Q: The target is a DUF3244 domain-containing protein from Bacteroidota: MKKLALVLGLFFGSFAFAQTVNDIPIKDIDVDYVQVIGTSRGLSTKMNIRLDFGQETKSISFKNGLKIKDEKGTTIKFNSMIDALNFMSANGYEFQFAYTSKENDDDAIYYILKRKK

The starting nanobody, numbered sequentially, is: QVQLVETGGGLVQPGGSLRLSCAASGFIFSLFMMGWARQVPGKGLEWVSYIRASGTTYYQDSVKGRFTISRDNAKSTVYLQMNSLKPEDTAVYYCATKRFSSSSGSFYFSWGQGTQVTVSS

Computed backbone of the complex, before any changes:
């Protein structure tokens, strides 16, 4: 009885009222550092922007990046690294530094963010 | 400041060859992709070929097997070897690299001034 009630409570309460990353409320992701990763393929300047909370890539759903949704369940897409930075700032993270390096077949920019307090 | 300077254009007969060079400065060349685009008279700008920092290459279908892109990181130079040239290859050829703007948070291309290639009898 207690185990079932706990599972149901977490399931319903977490889903309805928070910005989420792969259905996990951002406030429940208890990490001090996050990386914002911006890439563009080949001849395109269109940004593909993903967040890295240090999660392991163990399933197909994580191999294509994280699904970020607002409180209404609508997918959030970032148009630029600035959009992603503003989103994370609203979630209690602040920019530390940026860097670039070679990565696979894409051009890439990385922002390191640290949780406030 | 990023600078890209193309050389090696000219007049050549059909079936001939040219080698274009693009000397780059103002950035760490080995970390960035390099590409060639061309402006064909009466048409828009089209991509011809690019080479990633890793060395992986891409070619548009109309030039595969005839053109070869390469890079020399020690000289900060990208090349386009153009063989079996056809009149439809006549264009201004531009060198490009993909850059990141920290102020916009977005990628953009930096371009050279171009070099004319004319394939004609």
């Amino acid at each position: 009885m207690k185990k079932l009630a706990l599972v149901l409570g977490l399931f319903f309460g977490s889903f309805a009222f928070a910005q989420t990353v792969n259905d996990i409320p951002i406030k429940d992701i208890d990490v001090d550092y996050v990386q914002v990763i911006g890439t563009s393929r080949g001849l395109s300047t269109k940004m593909n922007i993903r967040l890295d909370f240090g999660q392991e890539t163990k399933s197909i759903s994580f191999k294509n990046g994280l699904k970020i949704k607002d409180e209404k369940g609508t997918t959030i897409k970032f148009n630029s690294m600035i959009d992603a930075l503003n989103f994370m700032s609203a979630n209690g993270y602040e920019f530390q530094f940026a860097y670039t390096s070679k990565e696979n077949d894409d051009d890439a920019i990385y922002y390191i963010l640290k949780r406030k307090k | 400041q990023v600078q890209l300077v193309e050389t090696g254009g000219g007049l050549v007969q059909p079936g001939g060859s040219l080698r274009l060079s693009c000397a780059a400065s103002g950035f760490i060349f080995s970390l960035f992709m390099m590409g060639w685009a061309r402006q064909v008279p009466g048409k828009g700008l089209e991509w011809v070929s690019y080479i990633r920092a890793s060395g992986t290459t891409y070619y548009q279908d109309s030039v595969k097997g005839r053109f070869t892109i390469s890079r020399d990181n020690a000289k900060s130079t990208v090349y386009l070897q153009m063989n079996s040239l056809k009149p439809e290859d006549t264009a201004v050829y531009y060198c490009a690299t993909k850059r990141f703007s920290s102020s916009s948070g977005s990628f953009y291309f930096s371009w050279g001034q171009g070099t004319q290639v004319t394939v004609s009898s």

A: Structures and outcomes here are all computed, so every statement about binding is a prediction from a modeled interface.

Q: What does S102A do in the nanobody's CDR3?

A: Predicted affinity is essentially unchanged, and the starting design remains the running best. Serine and alanine both only graze the target's Ile82 and Tyr111, so the hydroxyl seems dispensable. Elsewhere, binder Lys98 loses its salt bridge to target Asp107.

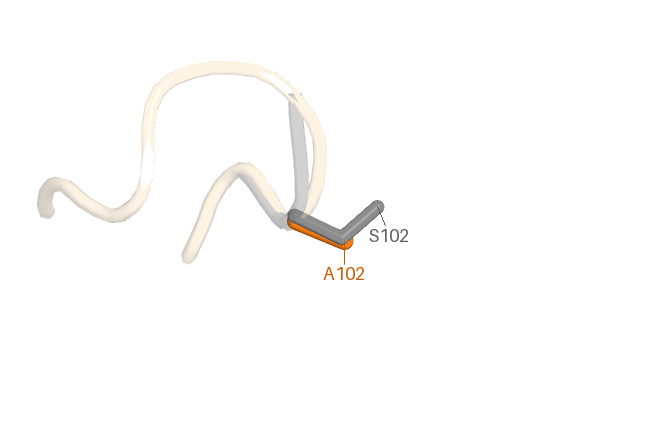
S102A, with no target residue near enough to draw; close-ups show old side chains gray, new ones orange and target residues blue. Dashes in these pictures mark polar contacts in a single prediction; the text goes by what most predictions agree on, which may be fewer bonds.

Q: And F107W, also in CDR3?

A: It ranks far worse. The binder's Phe107 nestles among target Ser40, Thr45, Met47, Asp107, Ala108 and Ile109. With tryptophan there is no reliable docking, suggesting that the larger ring does not fit.

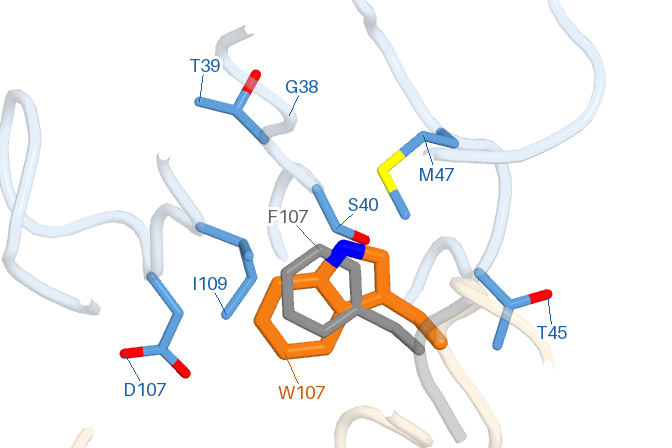
F107W with target Ser40, Thr45, Met47, Asp107 and Ile109.

Q: What about K98Q/G105S/Y108L, all in CDR3?

A: This variant underperforms heavily in silico and cannot be placed with confidence. Binder Lys98 normally hydrogen-bonds to target Ser40 and the backbone of Gly42 and Ser44, and pairs with Asp107. Glutamine lacks its charge and reach. But binder Gly105 also bonds backbone to backbone with target Met81, and binder Tyr108 brushes target Thr45, so the cause is not isolated.

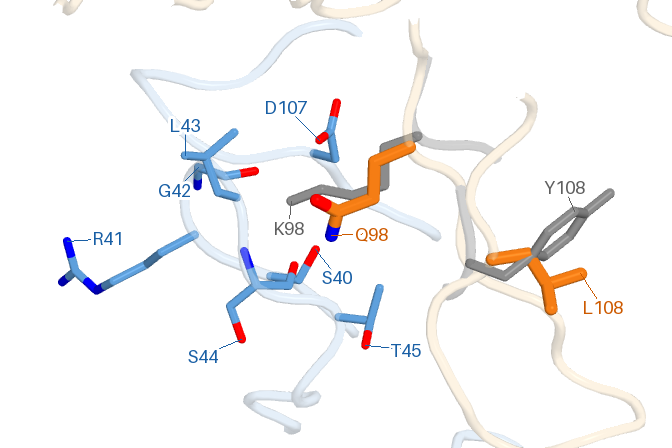
K98Q and Y108L laid onto the earlier complex, near target Ser40, Gly42, Ser44, Thr45 and Asp107.

Q: How does Y50I/K98L/Y108H fare?

A: It is a far poorer predicted binder, with no dependable placement. Leucine's side chain cannot make the polar bonds of binder Lys98, and CDR2 loses the Tyr50 ring that lies against target Gly42 and Leu43. Either loss could matter, as could His108.

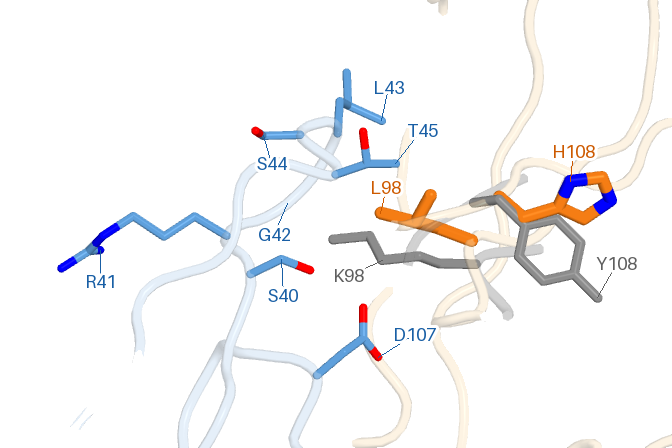
K98L and Y108H overlaid on the earlier complex, near target Ser40, Gly42, Thr45 and Asp107.

Q: What happens with S54L, in CDR2?

A: Predicted affinity falls, and the binding mode becomes uncertain. Binder Ser54 sits at the edge of target Asp105, where a bulkier, nonpolar leucine may be unwelcome.

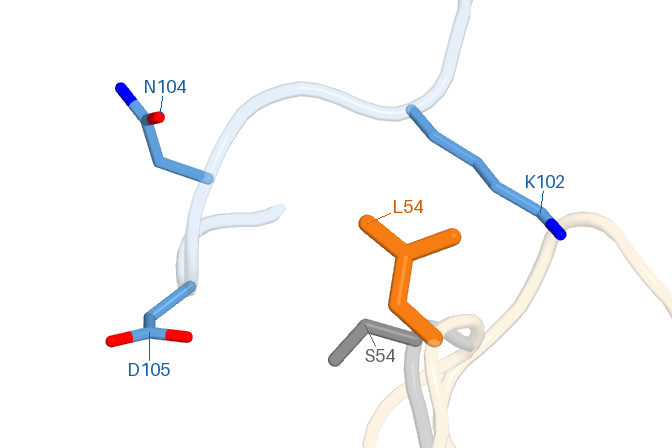
S54L laid onto the earlier complex, beside target Lys102, Asn104 and Asp105.

Q: And M33Y/S54N/K98H?

A: It ranks much worse and yields no trustworthy complex. In CDR1, tyrosine adds bulk where Met33 skims target Gly42, Leu43 and Asp107. Binder Asn54 is polar but larger than serine, and His98 is shorter than lysine and mostly uncharged. Their effects cannot be separated.

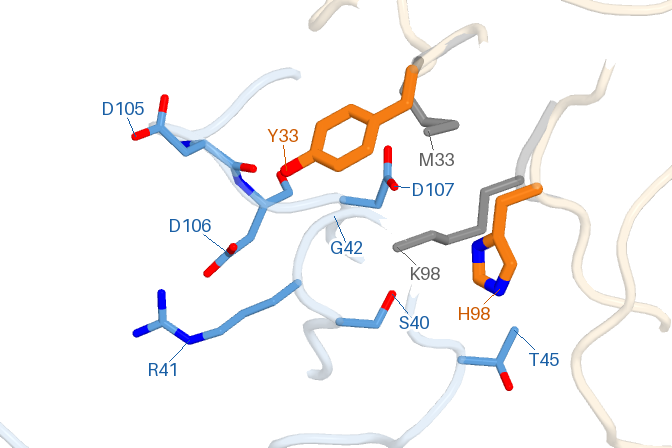
K98H and M33Y overlaid on the earlier complex, near target Ser40, Gly42, Asp105 and Asp107.

Q: What does R99Q do in CDR3?

A: It outperforms the starting design in silico and becomes the running best. Neither arginine nor glutamine keeps steady contact with the target, although binder Leu31 now rests against target Thr100. Any benefit is probably indirect, perhaps through loop shape or charge.

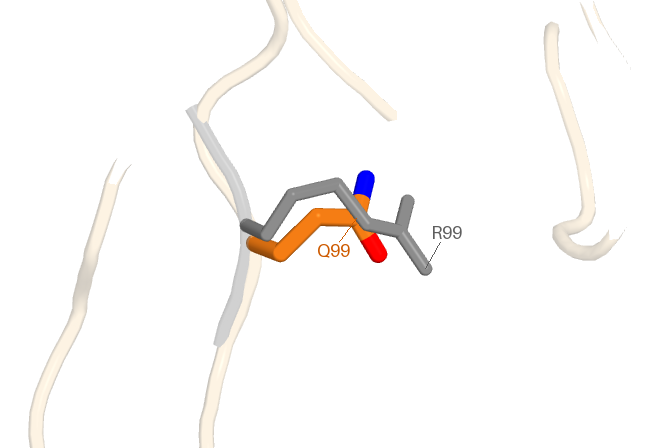
R99Q, with no target residue close enough to draw.

Q: With Gln99 in place, how does M33L/F100Y/S106G do?

A: It is a poorer predicted binder. Binder Leu33 settles against target Gly42, while Gly106 loses serine's light contact with target Asn79 and Ser80. Binder Tyr100 still meets target Met81 and Ile109, but hydrogen-bonds to Tyr111 where phenylalanine packed against it. This variant alone cannot apportion the loss.

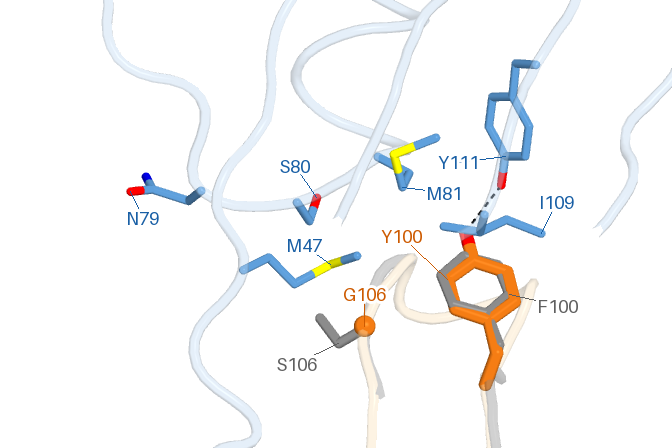
F100Y and S106G with target Met47, Asn79, Ser80, Met81, Ile109 and Tyr111.

Q: What about F109P, in CDR3?

A: It ranks worse. Binder Phe109 covers target Leu43 and Thr45, whereas proline reaches only Thr45. The binder's framework Trp47 also loses Leu43. New contacts, including binder Met33 with that leucine and binder Arg52 with target Asp107, apparently do not compensate. Proline may also strain the loop.

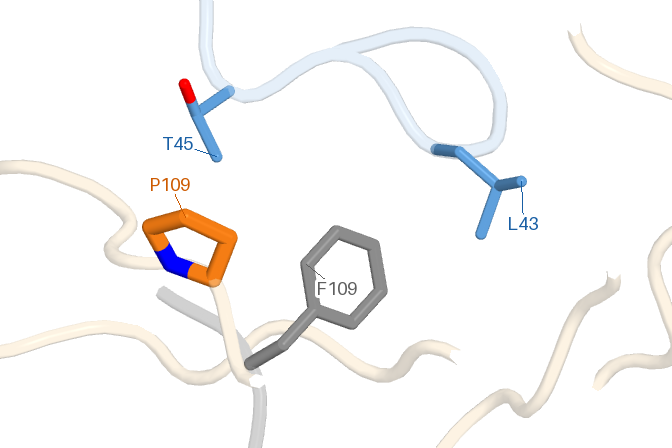
F109P with target Leu43 and Thr45.

Q: And S106A, in the same loop?

A: Predicted affinity drops. Like glycine, alanine stays near target Met47 but loses touch with Asn79 and Ser80. The serine hydroxyl may help there or support the loop, though such faint contacts explain little.

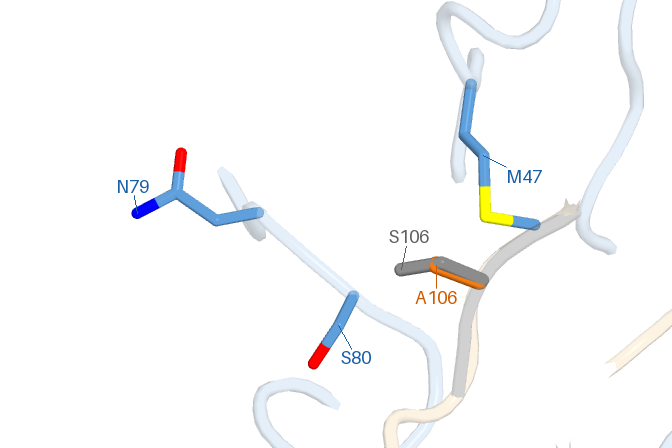
S106A with target Met47, Asn79 and Ser80.

Q: What does F100Y do alone?

A: It underperforms in silico. The ring again trades packing against target Tyr111 for a hydrogen bond, while keeping Met81 and Ile109. This largely hydrophobic patch seems to prefer phenylalanine, perhaps because the bond does not repay the cost of taking a hydroxyl out of water.

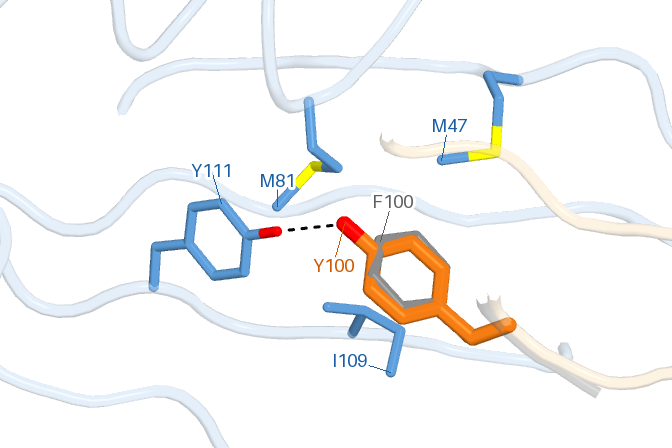
F100Y with target Met47, Met81, Ile109 and Tyr111.

Q: How does L31F/S54Y/F100L fare?

A: Predicted affinity falls sharply, and no convincing complex emerges. Larger rings replace binder Leu31, beside target Thr100, and binder Ser54, near target Lys102 and Asn104. Binder Leu100 offers the Met81 patch less surface. Crowding and lost packing are both plausible.

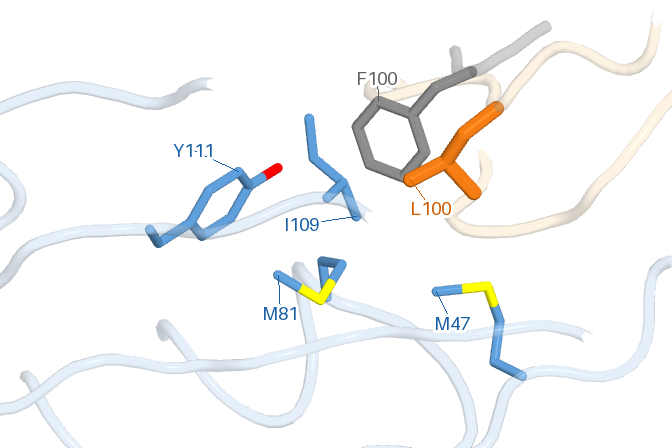
F100L laid onto the earlier complex, among target Met47, Met81, Ile109 and Tyr111.

Q: What about R52H/T56N/F109I?

A: This is a better predicted binder and the new running best. In CDR2, His52 preserves arginine's packing and backbone hydrogen bond with target Asp105. Binder Asn56 adds a hydrogen bond to that aspartate, where threonine had no steady contact. The binder's Ile109 still covers target Leu43 and Thr45, so a ring seems unnecessary there. Binder Met33 also closes in on target Gly42 and Leu43, while binder Leu31 leaves target Thr100. No single replacement can take the credit.

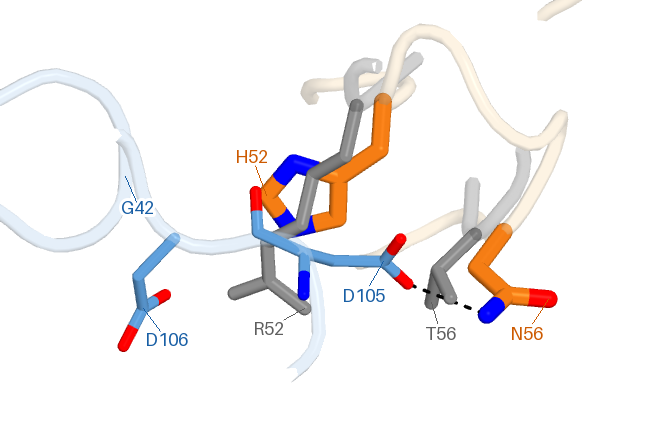
R52H and T56N with target Gly42, Asp105 and Asp106.

Q: Building on that, what does M33I do?

A: Predicted affinity rises, and the running best takes on Ile33. Both side chains lie against target Gly42 and Leu43, so the contacts do not explain the gain. The stiffer, branched isoleucine may fit this nonpolar spot with less loss of flexibility.

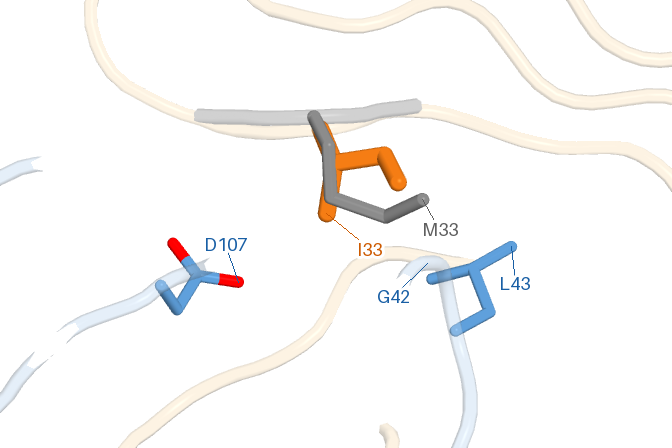
M33I with target Gly42, Leu43 and Asp107.

Q: And K98Y/F100W/F107Q?

A: It underperforms severely in silico, with no credible docking. The binder loses the charge of Lys98, enlarges the ring facing target Met81, and puts a polar amide where its Phe107 met target Met47 and Ile109. Any of these could be responsible.

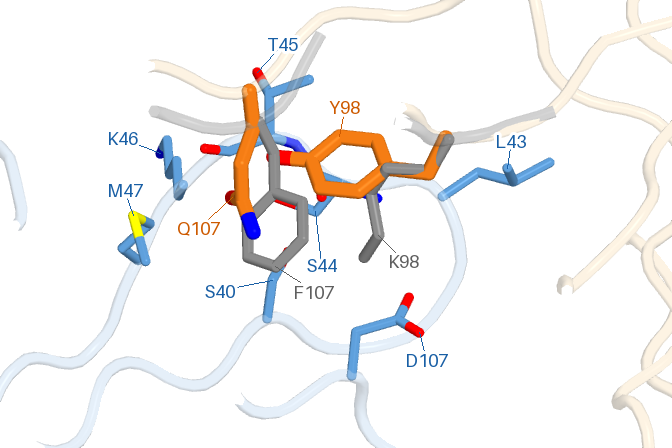
K98Y and F107Q overlaid on the earlier complex, near target Ser40, Thr45, Met47 and Asp107.

Q: What happens with H52R/S103D/F107Y?

A: It ranks far worse. Binder Arg52 keeps hold of target Asp105 and adds a salt bridge to Asp106, while binder Asp103, like serine, only grazes target Ile82. Binder Tyr107 retains target Ser40, Thr45 and Met47 but loses Asp107 and Ile109, and binder Lys98 loses some of its grip. The added hydroxyl may disturb the site, though it is not tested alone.

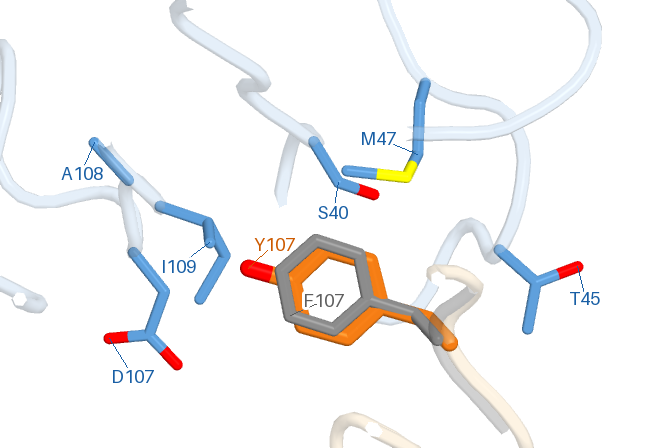
F107Y with target Ser40, Thr45, Met47, Asp107 and Ile109.

Q: How does T97I/G105F/F107R do?

A: It is a much poorer predicted binder and docks differently. Binder Ile97, whose threonine brushed target Leu43, has no steady contact. Nor does binder Phe105, so glycine's backbone bond to target Met81 is gone. Binder Arg107 merely grazes target Phe12. Added bulk and charge in CDR3 may together prevent the earlier fit.

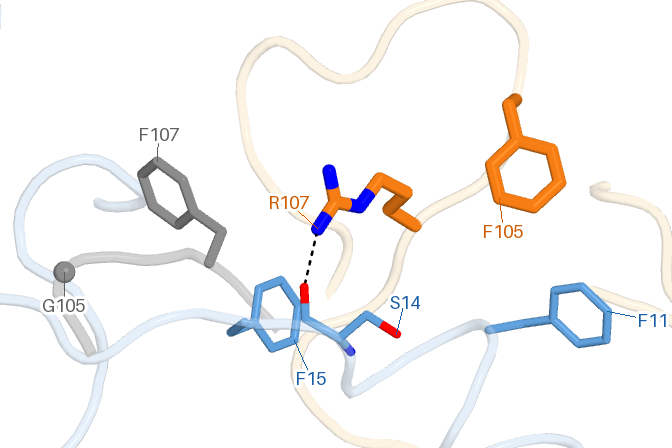
F107R and G105F, with the old binder laid onto the new pose, near target Phe11, Ser14 and Phe15.

Q: And S54Y/F107A/Y108M?

A: Predicted affinity drops steeply, leaving the placement unresolved. Binder Ser54, which now hydrogen-bonds to target Asp105, gives way to a bulky ring, and Ala107 is probably too small to fill phenylalanine's site. Binder Met108 alters a marginal contact with target Thr45. Their shares are unknown.

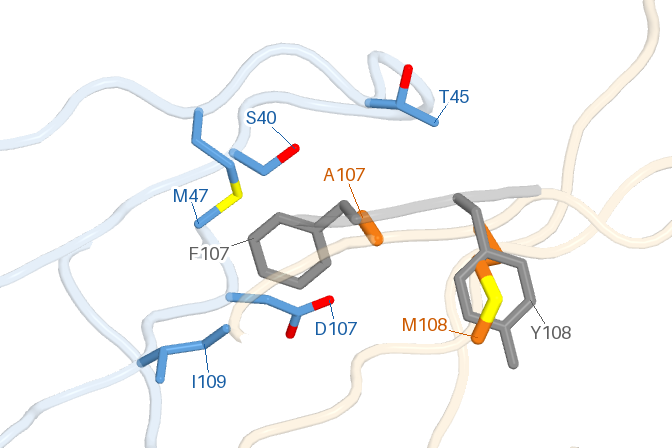
F107A and Y108M with target Ser40, Thr45, Met47, Asp107 and Ile109.

Q: Which design is best overall?

A: The one carrying M33I/R52H/T56N/R99Q/F109I, which ranks far better than the start and has a confidently predicted interface: QVQLVETGGGLVQPGGSLRLSCAASGFIFSLFIMGWARQVPGKGLEWVSYIHASGNTYYQDSVKGRFTISRDNAKSTVYLQMNSLKPEDTAVYYCATKQFSSSSGSFYISWGQGTQVTVSS

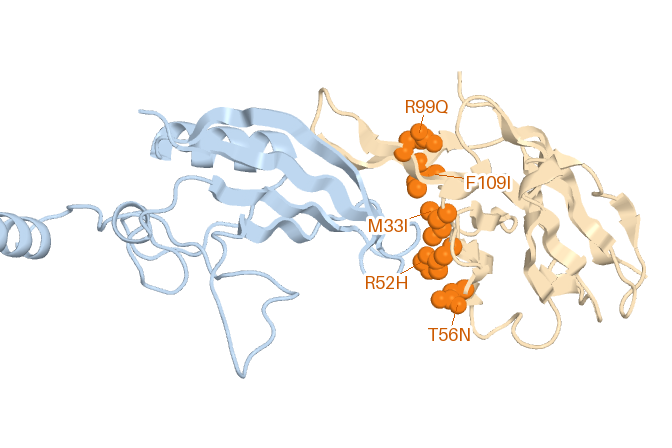
The final complex, with the target pale blue, the binder pale orange and side chains that differ from the start as orange spheres.

Q: What does this target want from a binder?

A: The predictions favor hydrophobic cover for the target's Leu43 loop, supplied by binder Ile33, Trp47, Tyr50 and Ile109. They favor phenylalanine at binder positions 100 and 107, against target Met81 and Ile109 and against the surface around Ser40, Thr45 and Met47, respectively.

Among polar contacts, they favor binder Lys98 linking the target's Ser40 to Ser44 stretch with Asp107, although that lysine is never replaced alone. Compact polar side chains, binder His52, Ser54 and Asn56, suit target Asp105. Small residues look best at binder Gly105, whose backbone bonds to target Met81, and at Ser106. At binder position 99, glutamine is preferred to arginine despite making no steady contact.

In the binder, the predictions argue against tryptophan at 107, tyrosine at 100, leucine at 54, alanine at 106 and proline at 109. An extra hydrogen bond or salt bridge does not ensure higher predicted affinity when packing is lost along the way.